# Nanobody substitutions against a gammaproteobacterial esterase

The nanobody covers a patch of this Gammaproteobacteria esterase formed by two helical stretches, their neighboring loops and the C-terminal tail. The surface mixes hydrophobic side chains with acidic and basic ones.

Target sequence: MSIWKLEPSPAQINEVLEDTMARILGIEFLEAGDDYIKASMPLNNKTRQYMGHIHGGANVVLAETLANVACNHCCDENKTVVGLEINANHLRPGLGTVTAITRPIHIGRTTMVWEVKITDENNKLTCISRFTGAVIDKPAS

Starting nanobody: QLQLVESGGGLVQAGGSMRLSCAASRNIDDFEMGWHRQAPGKQRELVAKIFYETTEYADSVKGRFTISRDNTKNTVYLQMNSLKVEDTAVYYCAAIDLRRFESYWGQGTQVTVSS

Residues are numbered sequentially along each chain, not by an antibody scheme. All structures and outcomes here are computed, and none has been checked by experiment. Each step alters the template, meaning the best design so far. The first template is the starting nanobody, which cannot be placed reliably on the target.

## Step 1: R to S at position 99, E to R at position 102

Predicted affinity rises with these CDR3 substitutions, and both enter the template. The nanobody now takes a defined position. S99 hydrogen-bonds to target K138, while R102 lies against target L6 and Q12 and hydrogen-bonds to the backbone of E7. Removing an arginine near K138 may relieve repulsion, but the effects of the two changes cannot be separated.

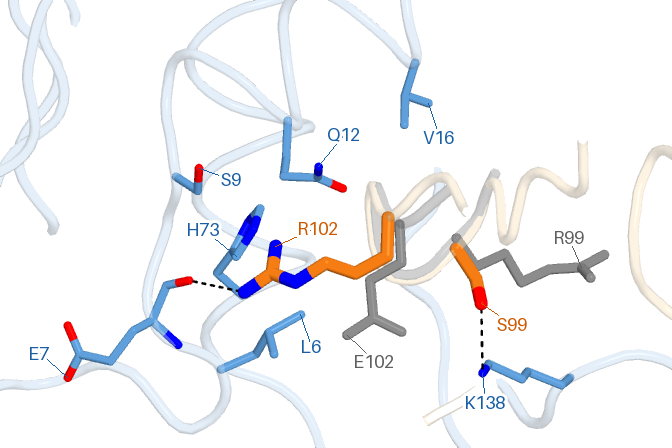
R to S at position 99 and E to R at position 102, with old side chains gray, new ones orange, and target residues including L6, E7, Q12 and K138 blue. In every panel, a dashed line is a polar contact in that particular model; the text follows the consensus of the predictions, so the two can differ.

## Step 2: R to W at position 100

Tryptophan at 100 leaves predicted affinity about level, so the template keeps arginine. R100 touches target L6 and E77 and sits near the like charge of K138. W100 keeps both packing contacts, reaches target K5, and hydrogen-bonds with N72, H73 and C75. Elsewhere, binder R26 and Y52 gain contacts, while binder W105 stops resting on target E15. That loss may offset the gains, though the contacts do not settle it.

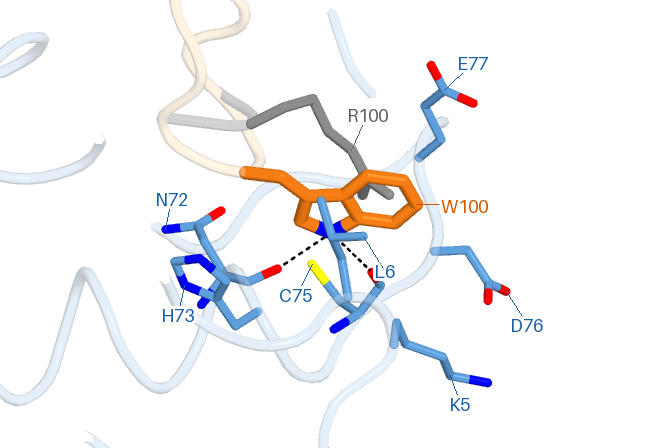
R to W at position 100, beside target K5, L6, N72, H73, C75 and E77.

## Step 3: L to D at position 98, F to N at position 101

With D98 and N101, predicted affinity falls sharply, and the pair is dropped. In the template, L98 only grazes target V16, but F101 nestles among target I13, V16, L17, V69 and H73, spanning both helices. The variant has no dependable placement. Polar side chains probably suit this hydrophobic patch poorly, since they would give up water for little in return.

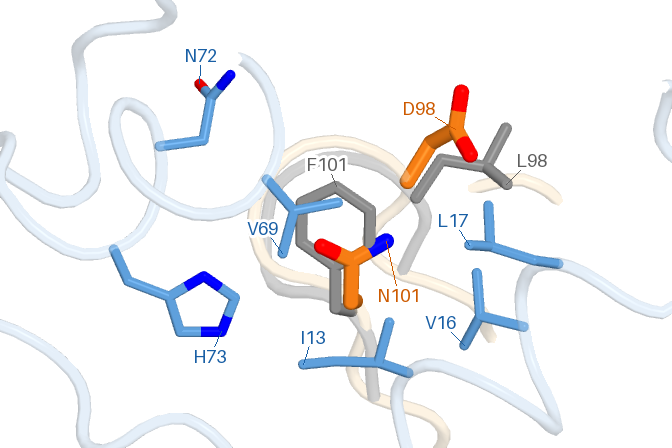
L to D at position 98 and F to N at position 101, with target I13, V16, L17, V69 and H73.

## Step 4: F to L at position 101, R to H at position 102

Predicted affinity falls for L101 with H102, and the template stands. Leucine keeps the aliphatic partners of F101 but misses target H73. H102 still touches target L6 and Q12, hydrogen-bonding to Q12 instead of the E7 backbone. Salt bridges rearrange elsewhere, and hydrogen bonds to target E15 disappear. A less complete fit at 101 is one plausible cause.

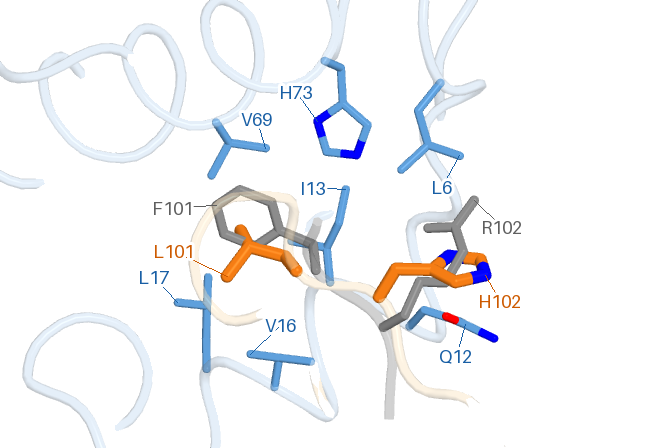
F to L at position 101 and R to H at position 102, near target L6, Q12, V16 and H73.

## Step 5: F to V at position 101, R to Q at position 102

The template is again retained, as predicted affinity falls with V101 and Q102. The variant cannot be positioned with confidence, so its contacts are unknown. Valine is hydrophobic but may be too short to bridge the helices as F101 does. Losing R102, which reaches target L6 and E7, could also contribute.

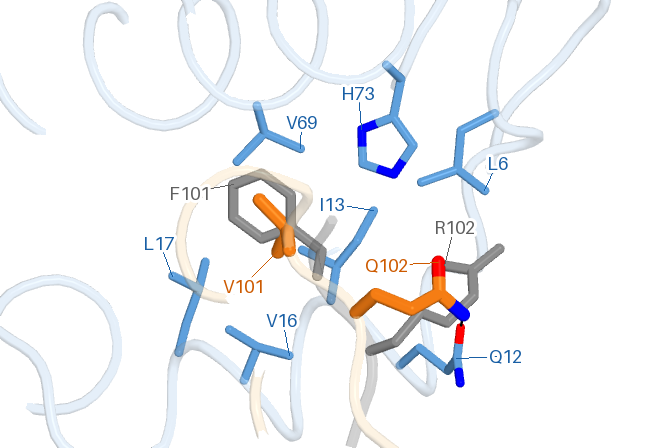
F to V at position 101 and R to Q at position 102, near target L6, Q12, V16 and V69.

## Step 6: D to A at position 29

Alanine at this CDR1 position makes no appreciable difference to predicted affinity, and D29 stays. Either residue merely brushes target S141 at the end of the tail, which suggests that the carboxylate contributes little in this template.

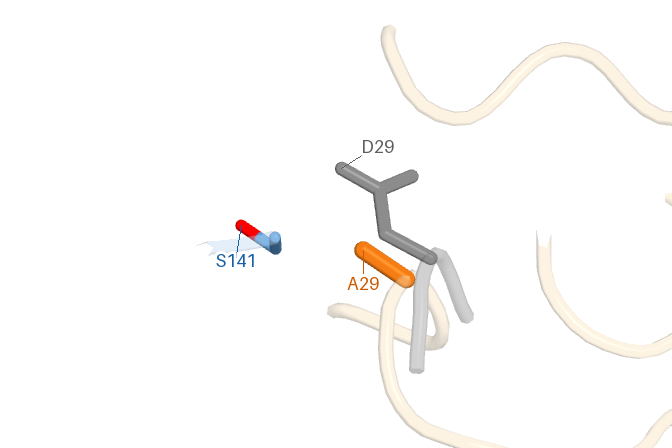
D to A at position 29, beside target S141.

## Step 7: L to F at position 98, S to K at position 103

When F98 and K103 are introduced, predicted affinity rises, and both carry forward. F98 rests against target V16, which leucine hardly reached. K103 keeps the packing of S103 against target E15 but loses its hydrogen bonds to Q12 and E15. Binder R102 and W105 also shed contacts, while F101 gains target N72. Better cover of V16, a positive charge near acidic E15, or both may outweigh the losses.

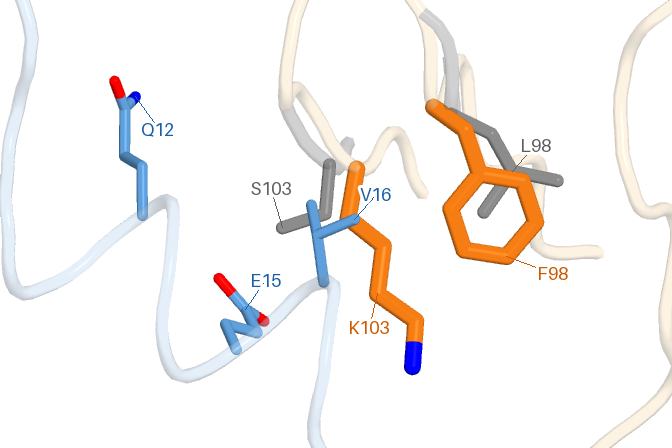
L to F at position 98 and S to K at position 103, with target Q12, E15 and V16.

## Step 8: R to F at position 102

Predicted affinity holds steady with F102, so R102 remains. Both lie against target Q12. The arginine's hydrogen bond to Q12 goes, but the backbone of binder K103 forms one instead. A positive charge at 102 therefore seems dispensable here.

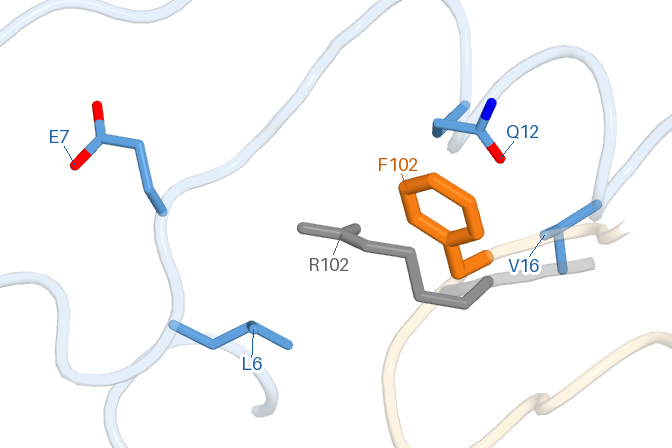
R to F at position 102, near target L6, E7, Q12 and V16.

## Step 9: Y to F at position 52, E to S at position 56

These CDR2 substitutions leave predicted affinity essentially unchanged and are not adopted. Y52 skims target P139, and F52 skims S141 instead. S56 removes a negative charge near target D19 but makes no lasting contact. Both positions appear peripheral in this template.

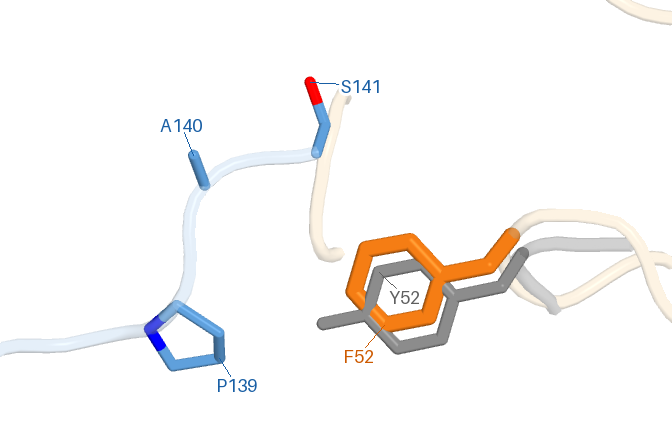
Y to F at position 52, beside target P139, A140 and S141.

## Step 10: I to V at position 96, F to D at position 98

V96 and D98 together bring a fall in predicted affinity, and neither is kept. Valine still touches target V16 as isoleucine did, whereas aspartate loses most of the contact F98 made with it. Position 98 is thus the likelier cause, with a charge replacing a ring beside a hydrophobic residue. Gains elsewhere, including a salt bridge from binder R26 to target E77, do not compensate.

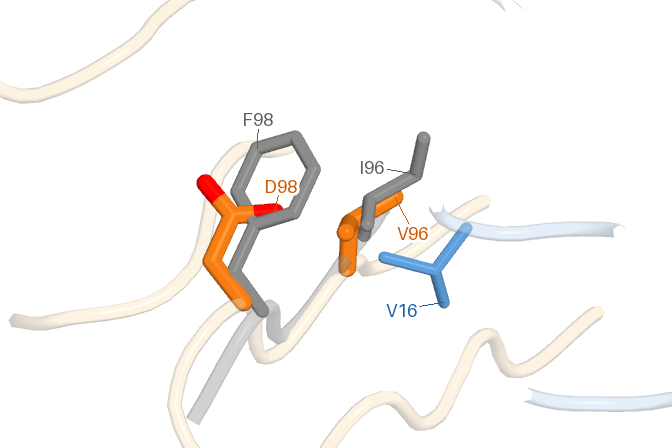
I to V at position 96 and F to D at position 98, beside target V16.

## Step 11: R to W at position 100

On the present template, predicted affinity rises with W100, which is adopted. R100 touches only target L6. The tryptophan lies against target K5, L6, H73 and E77, hydrogen-bonds to the backbones of N72 and C75, and bonds through its own backbone to H73. Binder R26 pairs with target E77, and binder D30 and Y52 meet target K138 and P139, respectively.

The same substitution was neutral in step 2, before F98 and K103 were present, so its value appears to depend on its neighbors.

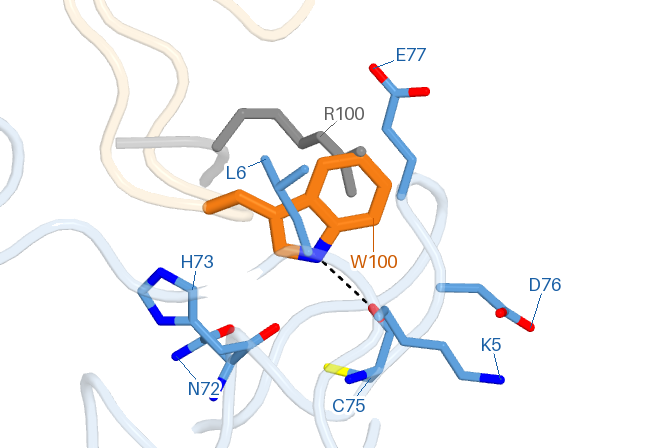
R to W at position 100, among target K5, L6, N72, H73, C75 and E77.

## Step 12: Y to W at position 52, F to Y at position 101

Predicted affinity falls with W52 and Y101, leaving the template as it is. W52 still meets target P139, and Y101 touches the same helical residues as F101, so the contacts do not explain the result. Burying a hydroxyl in the hydrophobic patch may be costly, but the bulkier W52 cannot be excluded.

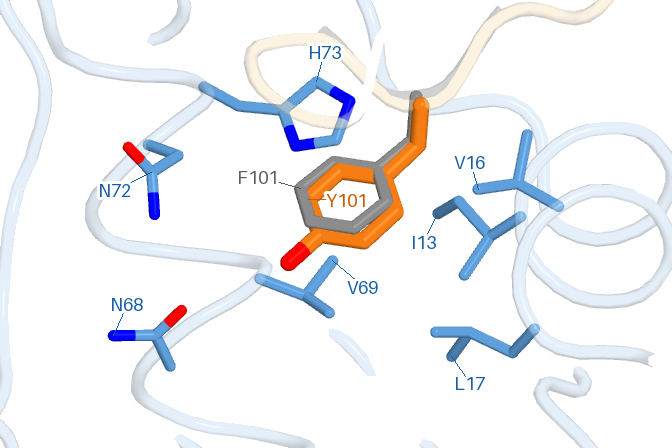
F to Y at position 101, among target I13, V16, L17, V69 and H73.

## Step 13: W to R at position 100, F to H at position 101

For R100 with H101, predicted affinity falls, and both are discarded. Of the tryptophan's partners, arginine retains only target L6. H101 touches target I13 and V69 and hydrogen-bonds to H73, but loses V16 and L17. Each substitution gives up packing, so both may contribute.

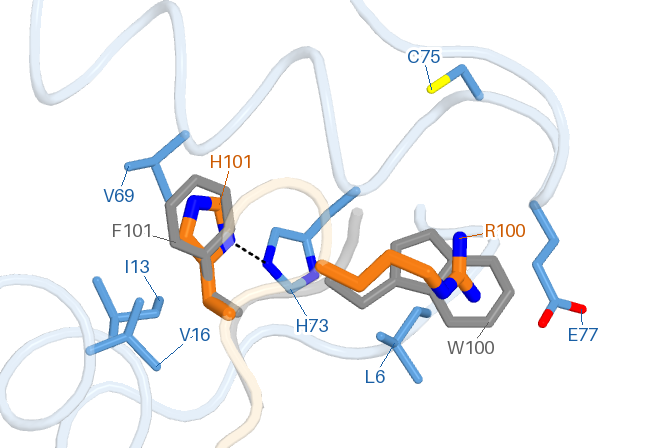
W to R at position 100 and F to H at position 101, with target L6, I13, V69 and H73.

## Step 14: E to D at position 53, D to N at position 97

With D53 and N97, predicted affinity rises, and the pair joins the template. Neither residue at 53 makes a stable target contact. D97 sits near the like charge of target E77, whereas the similarly sized, neutral N97 hydrogen-bonds to it. Binder D30 also gains a salt bridge to target K138. Replacing repulsion with a hydrogen bond is the likely benefit, although N97 is not tested alone.

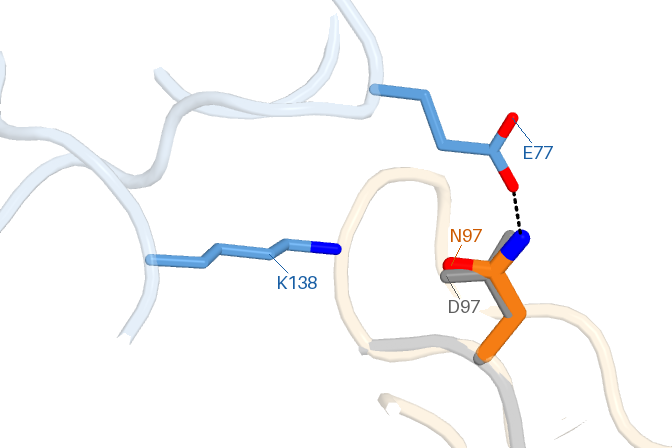
D to N at position 97, near target E77 and K138.

## Step 15: W to R at position 100

Returning to arginine at 100 makes predicted affinity fall, so W100 stays. R100 touches target L6 and E77 but loses the packing against K5, H73 and D76 and the hydrogen bonds to N72, H73 and C75. Binder D30 and Y52 also lose contacts with the target's tail, suggesting that tryptophan helps seat the other loops.

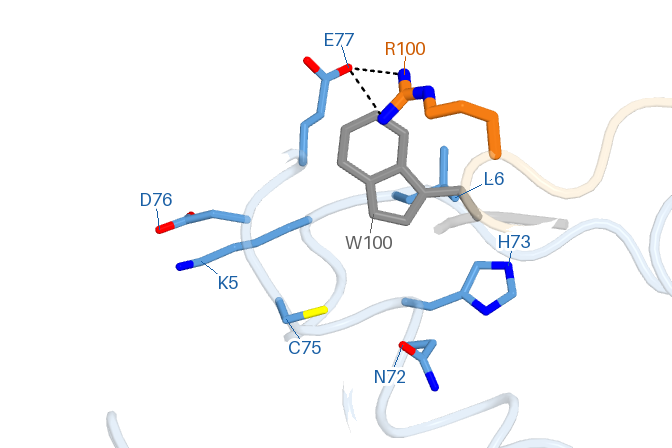
W to R at position 100, among target K5, L6, H73, D76 and E77.

## The resulting design

The best design is the template from step 14, with a confidently modelled interface and predicted affinity far above the start. It carries the substituted residues D53, N97, F98, S99, W100, R102 and K103.

Final nanobody: QLQLVESGGGLVQAGGSMRLSCAASRNIDDFEMGWHRQAPGKQRELVAKIFYDTTEYADSVKGRFTISRDNTKNTVYLQMNSLKVEDTAVYYCAAINFSWFRKYWGQGTQVTVSS

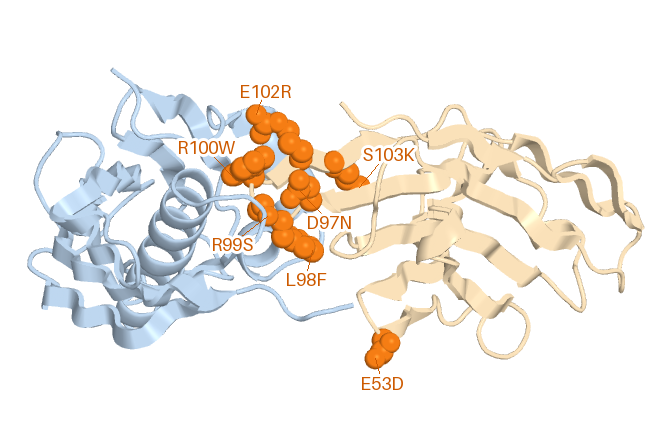
The whole complex, with the target pale blue, the binder pale orange, and side chains that differ from the start as orange spheres.

## What this target wants from a binder

The predictions favor an aromatic core in CDR3. F101 covers the hydrophobic patch of target I13, V16, L17, V69 and H73, with I96 and F98 adding cover on V16. W100 spans target K5, L6 and the stretch from N72 to E77. Its benefit is the only one isolated by single substitutions, and it appears in templates carrying F98 and K103.

Around this core, the favored design meets charged target residues with polar or oppositely charged partners: N97 and R26 for target E77, S99 and D30 for K138, K103 and W105 for E15, and K49 for D19. Binder positions 29, 52, 56 and 102 each tolerate some change where tested.

The predictions argue against aspartate at 97 or 98 and against restoring arginine at 100. They also favor keeping phenylalanine at 101: every variant with a smaller or more polar residue there loses predicted affinity, though each also carries a second substitution.